A small helical binder against a bacterial response regulator

The target is a response regulator transcription factor from Bradyrhizobium, and the sequence used here may be only one domain of it. Proteins of this family typically act as the receiving half of two-component signalling systems, in which a sensor kinase passes on a phosphoryl group.

Target sequence: MRAIFSGEALRSRQGTADDLCGFELHLECNRRGTSVRILVVEDDVLIREFMVEALREEGFDVIHASNGEEALQWCRRKVADVLVTDVKLPGGIDGWQIAERCREHDADLPVIYTTGFSPVQPRPVPGSVLMQKPYHPDEIVSAIRKATEGRSA

The site centers on a target helix that carries Val45, Leu46, Ile47, Glu49, Phe50, Glu53, Ala54, Glu57 and Glu58. Leu46, Ile47, Phe50 and Ala54 offer a greasy strip, and the glutamates line it with negative charge. At one end lies an acidic cluster of Glu42, Asp43, Asp44 and Asp86, with Lys88, Leu89 and Lys133 close by. Alongside runs the stretch Pro134, Tyr135, His136, Pro137 and Asp138.

The binder is a 70-residue minibinder that meets this site with its first three helices and the loops between them.

Starting design: DALEAFRELLERSGRPREVLEFLIANRDDEKVYDRMKRIAARRLGMSDPDEARRVIEELLDEFERLEAAQ

Computed backbone of the complex, before any changes:
Amino acid sequence: MRAIFSGEALRSRQGTADDLCGFELHLECNRRGTSVRILVVEDDVLIREFMVEALREEGFDVIHASNGEEALQWCRRKVADVLVTDVKLPGGIDGWQIAERCREHDADLPVIYTTGFSPVQPRPVPGSVLMQKPYHPDEIVSAIRKATEGRSA
Amino acid sequence: DALEAFRELLERSGRPREVLEFLIANRDDEKVYDRMKRIAARRLGMSDPDEARRVIEELLDEFERLEAAQ
Repeated sequence: MRAIFSGEALRSRQGTADDLCGFELHLECNRRGTSVRILVVEDDVLIREFMVEALREEGFDVIHASNGEEALQWCRRKVADVLVTDVKLPGGIDGWQIAERCREHDADLPVIYTTGFSPVQPRPVPGSVLMQKPYHPDEIVSAIRKATEGRSA
Repeated sequence: DALEAFRELLERSGRPREVLEFLIANRDDEKVYDRMKRIAARRLGMSDPDEARRVIEELLDEFERLEAAQ
């Protein structure tokens, strides 16, 4: 149950209405029996915007975060079906921590990491996918589809 | 100058080198360029998408030349 019906209850850090569909009513309207919702965590504005558009074009519902703190706010709400996260992020929270924290709320959450050359002390959650940069956007789409194939049609 | 404007956008995006490497790795994919062209045009207020494409190609060629000189 959501105790928040004011216009400020669903805070949007991205500044785009499309990602959140506005109020809690839009969020409820966007709950999908068939649509997969992806949380994308990427601090680069151009890469993030590119990924969001690419995934939406493939039919996914996409929410996004530019840092670990923002990502964890989404994790607590358990609104994502798949996590796609950069490993190295600004601030004190990295992609390893984001995935671990999201899995505390949803133990089976599929996770796809995007990582550079040699991640220092990698600790991927069980069953996750590591995608080394630079990647082709279709590789991310394929990983998402494979990760959700056994969960529901 | 559209080239200068896009260069500044890259420098402020967060990870300009990763953006360039991403584009180079996907250079043969028209969907990648069309999407990046639309994004760049939107952020820079460009009305000519062909200009955005030329700017991207020029930056990629420059980056590759600098990397080869290393």

No binding has been measured for anything described here; structures and outcomes alike are computed. Each trial is compared with the working design, meaning the best one so far.

Trial 1 is R35D + R43K, both on the binder's helix 3. For this variant, the predicted binding affinity declines sharply, and the working design stays as it is. Arg35 packs on the target's Phe50, Glu53 and Ala54 and forms a salt bridge with Glu57. Asp35 keeps only the Phe50 contact and sits near Glu57 with the same charge, which probably hurts. Lys43 keeps the salt bridge to the target's Glu49 but loses Arg43's packing on Val45.

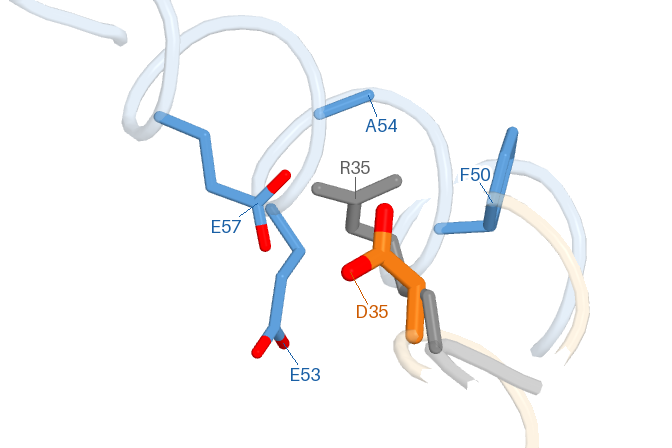
Close-up of R35D, with the old side chain in gray, the new one in orange and the target's Phe50, Glu53, Ala54 and Glu57 in blue. Here and below, any dashes link polar atoms that lie close in one sampled model; some don't hold up in repeat predictions, and the text doesn't count them.

Trial 2 is V19S + F22Y, on helix 2. Model output for the pair: strongly impaired binding to the target, so neither swap is kept. In the working design, Val19 packs on the target's Leu46 and Ile47, while Phe22 covers Ile47, Phe50 and Pro137. The model cannot place the variant with confidence, so its new contacts can't be read. Both swaps add a polar hydroxyl to a greasy patch, a likely reason for the loss.

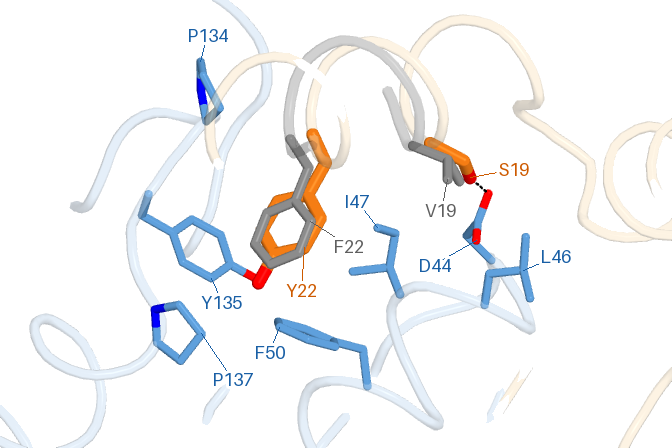
Close-up of V19S and F22Y, with the target's Asp44, Leu46, Ile47, Phe50, Pro134, Tyr135 and Pro137.

Trial 3 is R15I + V32I, one swap in the loop before helix 2 and one on helix 3. The call is far worse, by prediction, and the working design stands. Arg15 forms salt bridges with the target's Asp43 and Asp86, and its side chain hydrogen-bonds to the backbone of Lys88. Isoleucine can do none of this, which may explain much of the drop. Val32 packs on Phe50 and Pro137, and what the larger Ile32 does there is unclear, because the variant has no reliable predicted pose.

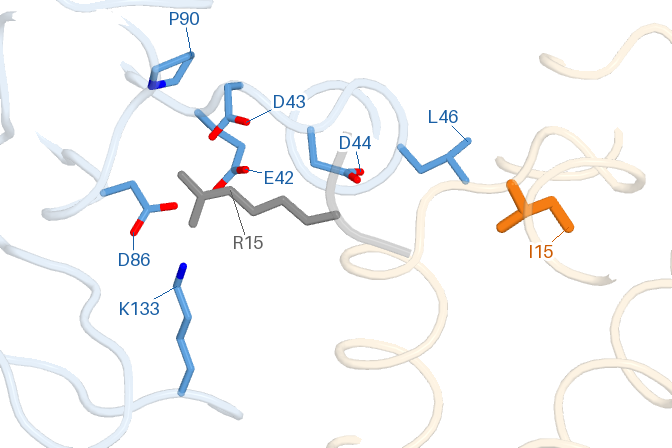
Close-up of R15I, with the variant laid onto the earlier design's pose and the target's Glu42, Asp43, Asp44, Leu46, Asp86, Pro90 and Lys133 shown.

Trial 4 is D29F + I39F, in the loop before helix 3 and on that helix. For this variant, the predicted binding affinity falls a long way, and the swaps are dropped. Asp29 hydrogen-bonds to the target's His136, and Ile39 packs on Glu49, Phe50 and Glu53. Phenylalanine at 29 cannot make that hydrogen bond with its side chain, a plausible part of the cost. The binding pose is too uncertain to show how either new ring sits.

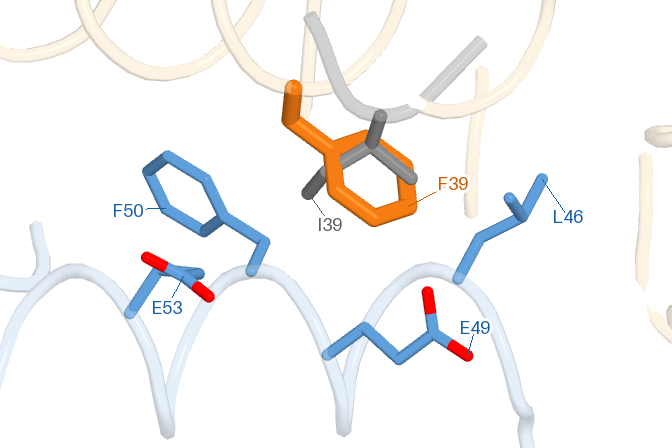
Close-up of I39F, with the target's Leu46, Glu49, Phe50 and Glu53.

Trial 5 is R42A + R43I, neighbors on helix 3. Model output for the pair: much poorer binding to the target, and the working design is unchanged. Arg42 forms salt bridges with the target's Glu49 and Glu53, and Arg43 forms one with Glu49 while packing on Val45. The variant gets no dependable pose, but two positive charges are gone from beside a row of glutamates, and that probably matters.

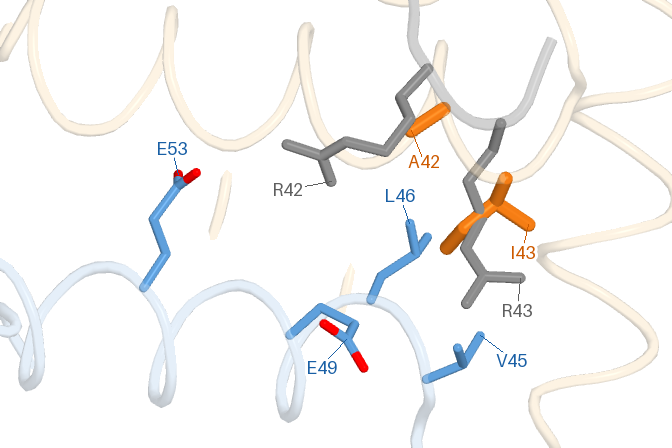
Close-up of R42A and R43I, with the target's Val45, Leu46, Glu49 and Glu53.

Trial 6 is L9I + I39E, on helices 1 and 3. The call is far worse, by prediction, and neither swap goes forward. Leu9 packs on the target's Leu46, and Ile39 on Glu49, Phe50 and Glu53. Glu39 would put a negative charge between two others, which likely accounts for part of the loss. The pose is not trustworthy enough to say what Ile9 contributes.

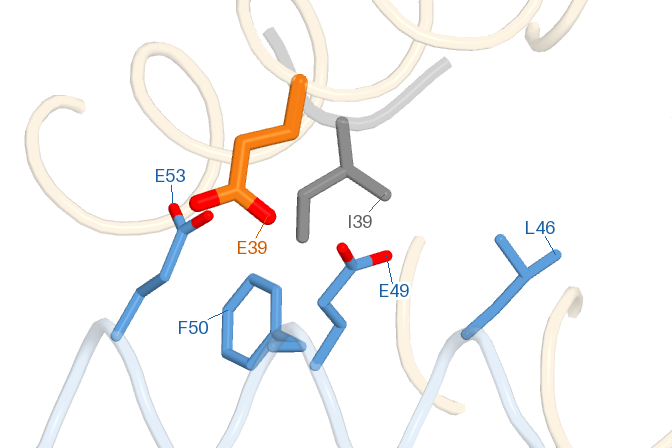
Close-up of I39E, with the variant laid onto the earlier design's pose and the target's Leu46, Glu49, Phe50 and Glu53 shown.

Trial 7 is V19L + D29Q, on helix 2 and in the loop that follows it. For this variant, the predicted binding affinity declines steeply, so the working design is kept. Val19 packs on the target's Leu46 and Ile47, and Asp29 hydrogen-bonds to His136. Leucine is still greasy and glutamine can still hydrogen-bond, yet the model loses confidence in the whole pose. The contacts do not explain why such mild swaps cost so much.

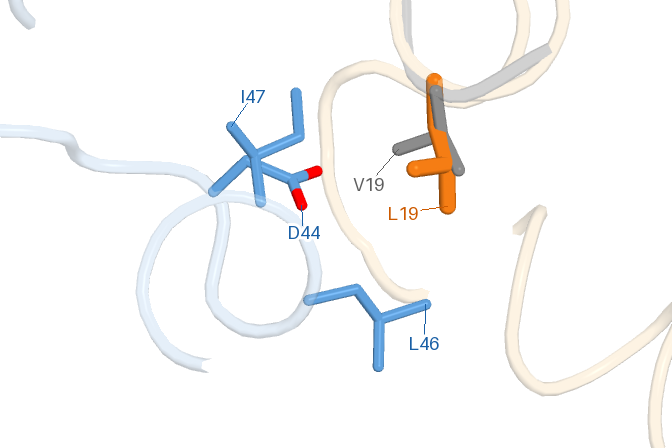
Close-up of V19L, with the target's Asp44, Leu46 and Ile47.

Trial 8 is R15H + R43Q, in the loop before helix 2 and on helix 3. Model output for the pair: impaired binding to the target, and the swaps are set aside. His15 hydrogen-bonds to the target's Asp43 and keeps the backbone hydrogen bond to Asp44, but the salt bridges with Asp43 and Asp86 and the bond to the backbone of Lys88 are gone. Gln43 only grazes Val45, Leu46 and Glu49. Less positive charge facing acidic residues is the likely reason.

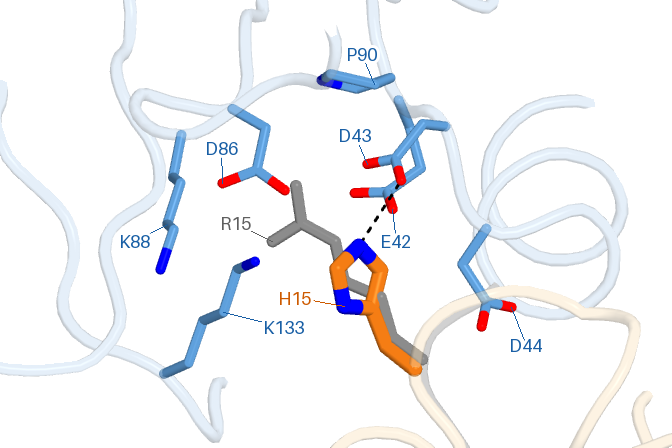
Close-up of R15H, with the target's Glu42, Asp43, Asp44, Asp86, Lys88, Pro90 and Lys133.

Trial 9 is K31L + I39K, both on helix 3. The call is far worse, by prediction, and the working design carries on unaltered. Lys31 makes only slight contact with the target's Glu57 and Glu58, whereas Ile39 packs on Glu49, Phe50 and Glu53. Lys39 might be expected to suit the two glutamates, but it gives up a greasy side chain beside Phe50, which may weigh more. No confident placement is available to check this.

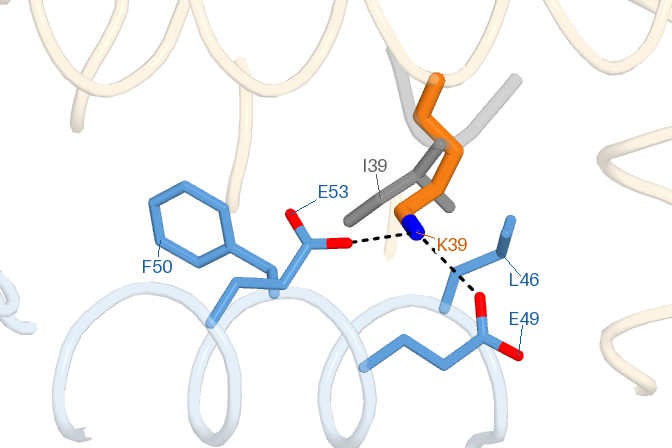
Close-up of I39K, with the target's Leu46, Glu49, Phe50 and Glu53.

Trial 10 is E18D + M36R, on helices 2 and 3. For this variant, the predicted binding affinity drops heavily, and neither swap is adopted. Glu18 packs on the target's Lys133 and forms a salt bridge with it, though the like-charged Asp86 is near. Met36 packs on Phe50. Aspartate keeps the charge on a shorter side chain, while arginine puts a charge where a greasy residue met an aromatic ring, perhaps the costlier change. The model settles on no clear pose.

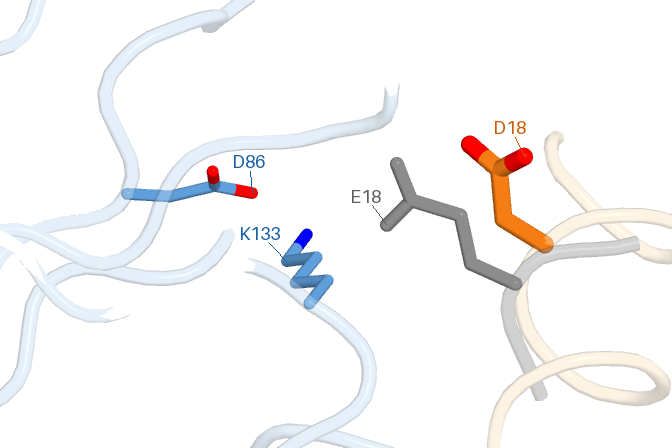
Close-up of E18D, with the target's Asp86 and Lys133.

Trial 11 is S13T + R42K, on helices 1 and 3. Model output for the pair: severely impaired binding to the target, so the working design remains. Thr13 keeps the hydrogen bond to the target's Asp44 but loses the backbone-to-backbone bond with Val45 and the packing on Leu46. Lys42 just brushes Glu49, where Arg42 had salt bridges with Glu49 and Glu53. Nearby, Arg15 loses its backbone hydrogen bond to Asp44 and Val19 its contact with Leu46. Threonine's extra bulk may be what disturbs this end.

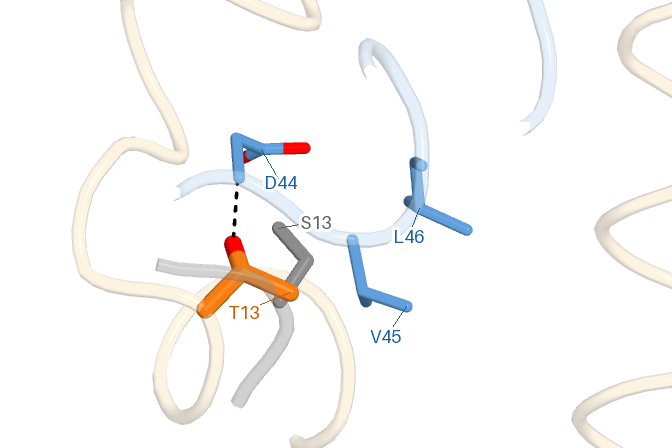
Close-up of S13T, with the target's Asp44, Val45 and Leu46.

Trial 12 is L9N + R35N, on helices 1 and 3. The call is far worse, by prediction, and both swaps are left behind. Leu9 packs on the target's Leu46, while Arg35 packs on Phe50, Glu53 and Ala54 and bridges to Glu57. Asparagine is short and polar, so it is probably a poor substitute for the packing at either position. The variant's own contacts cannot be read with any confidence.

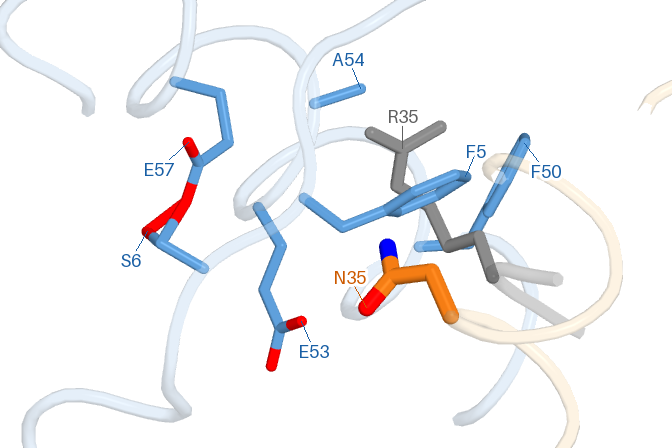
Close-up of R35N, with the target's Phe5, Ser6, Phe50, Glu53, Ala54 and Glu57.

Trial 13 is L10R + I39V, on helices 1 and 3. For this variant, the predicted binding affinity goes down by a wide margin, and the working design holds its place. Leu10 only skims the target's Leu46, and Ile39 packs on Glu49, Phe50 and Glu53. Valine is greasy but smaller than isoleucine, so it may fill that spot less well. With the pose unresolved, the share owed to Arg10 stays unknown.

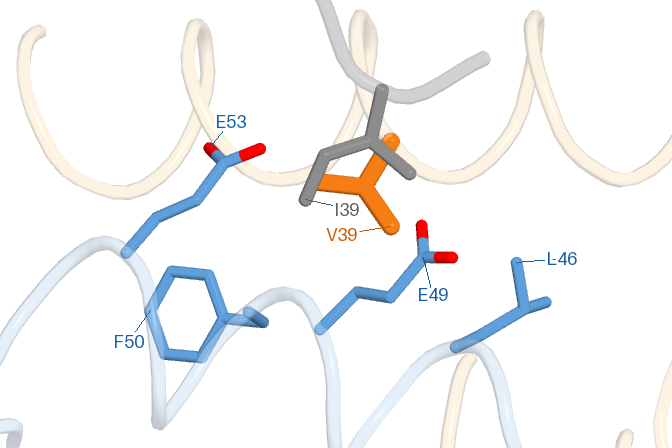
Close-up of I39V, with the target's Leu46, Glu49, Phe50 and Glu53.

Trial 14 is R15E + K31R, in the loop before helix 2 and on helix 3. Model output for the pair: poorer binding to the target, and the swaps are not retained. Glu15 keeps its backbone hydrogen bond to the target's Asp44 but loses both salt bridges and the bond to the backbone of Lys88, and now sits near Asp43 with the same charge. That repulsion likely outweighs the salt bridge Arg31 gains with Asp138.

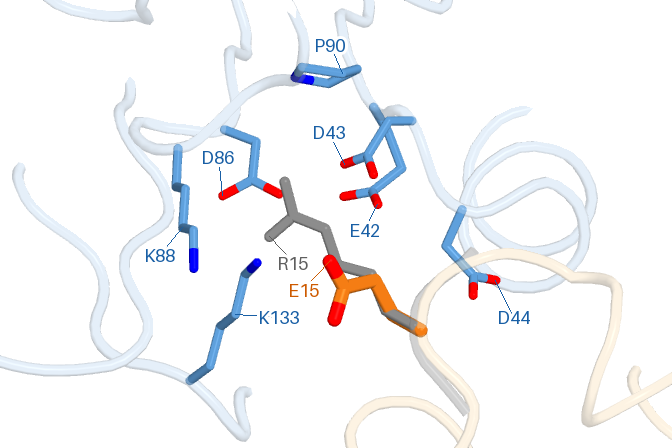
Close-up of R15E, with the target's Glu42, Asp43, Asp44, Asp86, Lys88, Pro90 and Lys133.

Trial 15 is L10Q + P16F, on helix 1 and at the start of helix 2. The call is far worse, by prediction, and the working design is untouched. Leu10 makes marginal contact with the target's Leu46, and Pro16 with Asp44. The variant has no firm pose, and such slight contacts do not explain so large a loss.

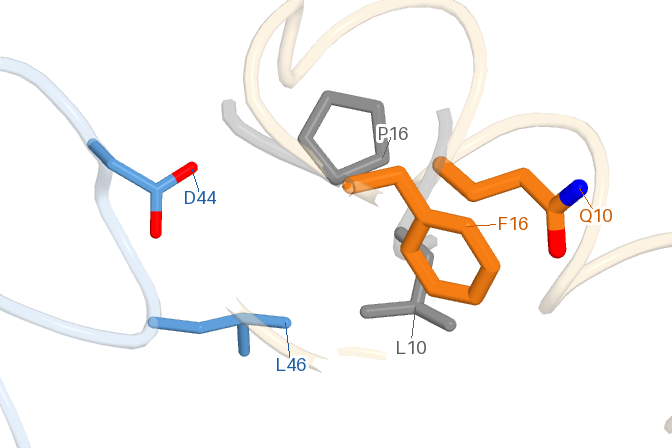
Close-up of L10Q and P16F, with the target's Asp44 and Leu46.

Trial 16 is N26F + M36F, on helices 2 and 3. For this variant, the predicted binding affinity improves, and it becomes the working design. Asn26 packs on the target's His136 and hydrogen-bonds to the backbone of Tyr135; Phe26 gives up that bond and packs on Pro134, Tyr135 and His136. Phe36 keeps Met36's contact with Phe50 and adds Leu46. Elsewhere, Gly14 gains a backbone hydrogen bond to Asp44 and Val32 reaches His136, while Phe22 loses Ile47 and Arg35 loses Glu53. Broader aromatic packing is the likely gain, though the two swaps cannot be separated.

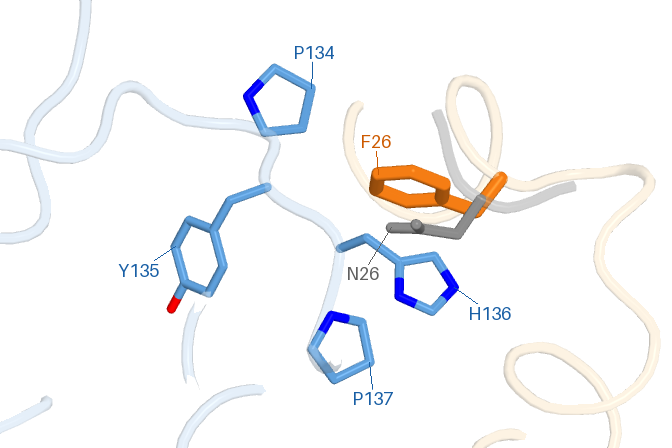
Close-up of N26F, with the target's Pro134, Tyr135, His136 and Pro137.

Trial 17 is S13A + R35I, on helices 1 and 3, added to Phe26 and Phe36. Model output for the pair: improved binding to the target, and this variant takes over as the working design. Ala13 loses the side-chain hydrogen bond to the target's Asp44 but keeps the backbone bond with Val45, and packs on Val45 and Leu46. Ile35 gives up the salt bridge with Glu57 yet still packs on Phe50, Ala54 and Glu57. Lys31 gains a salt bridge with Asp138 and Asp29 now packs on His136, while Arg15, Val19 and Val32 each lose a packing contact. Greasier side chains facing a greasy strip may explain the gain, but credit between the swaps stays open.

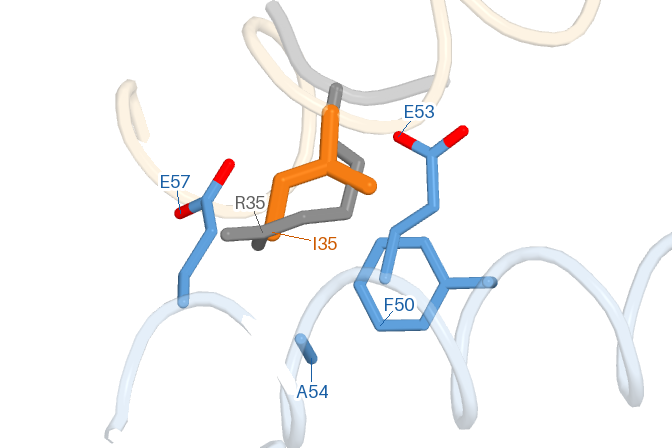
Close-up of R35I, with the target's Phe50, Glu53, Ala54 and Glu57.

The design from trial 17 is the overall best, predicted to bind far better than the start. It carries four swaps: S13A, N26F, R35I and M36F.

Final design: DALEAFRELLERAGRPREVLEFLIAFRDDEKVYDIFKRIAARRLGMSDPDEARRVIEELLDEFERLEAAQ

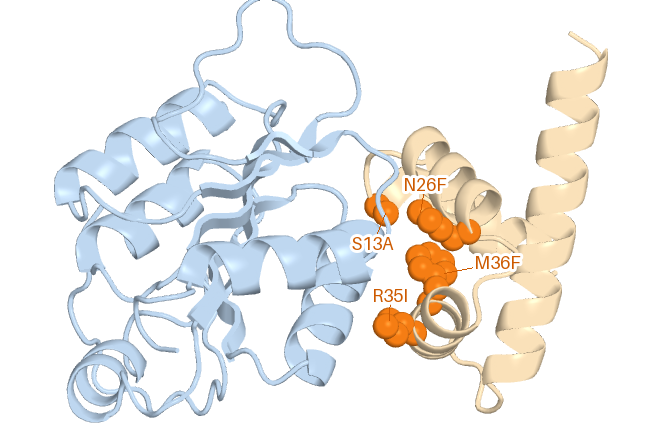
The whole final complex, with the target in pale blue, the binder in pale orange and the side chains that differ from the start as orange spheres.

Taken together, the predictions favor a binder with a greasy core and charged edges. The core faces the target's Leu46, Ile47, Phe50 and Ala54, and is built from Leu9, Val19, Phe22, Val32, Ile35, Phe36 and Ile39. Ile39 looks the least tolerant: phenylalanine, glutamate, lysine and valine there all came with large predicted losses, though always beside a second swap. Position 35 seems to want a side chain that packs, since isoleucine arrived with a gain, and aspartate and asparagine with large losses. At 36, phenylalanine came with a gain and arginine with a large loss. Phe26 appears to suit the stretch from Pro134 to His136, although it was tried only together with Phe36.

Around that core, the predictions favor arginine at 15, facing Asp43 and Asp86, and at 42 and 43, facing Glu53 and Glu49. Every replacement tried at these three positions came with a loss, including lysine at 42 and 43. Glu18 pairs with Lys133, and Asp29 hydrogen-bonds to His136. Position 13 is best kept small, so that the backbone can pair with Val45: alanine did well there, and threonine did not.

What to avoid is negative charge near the target's acidic residues, and polar or charged side chains facing the greasy strip. Even mild changes to the core carry risk, as V19L, L9I and V32I all sat in pairs predicted to be far worse. Because the swaps came in pairs, these lessons about single positions remain provisional until each is tested alone.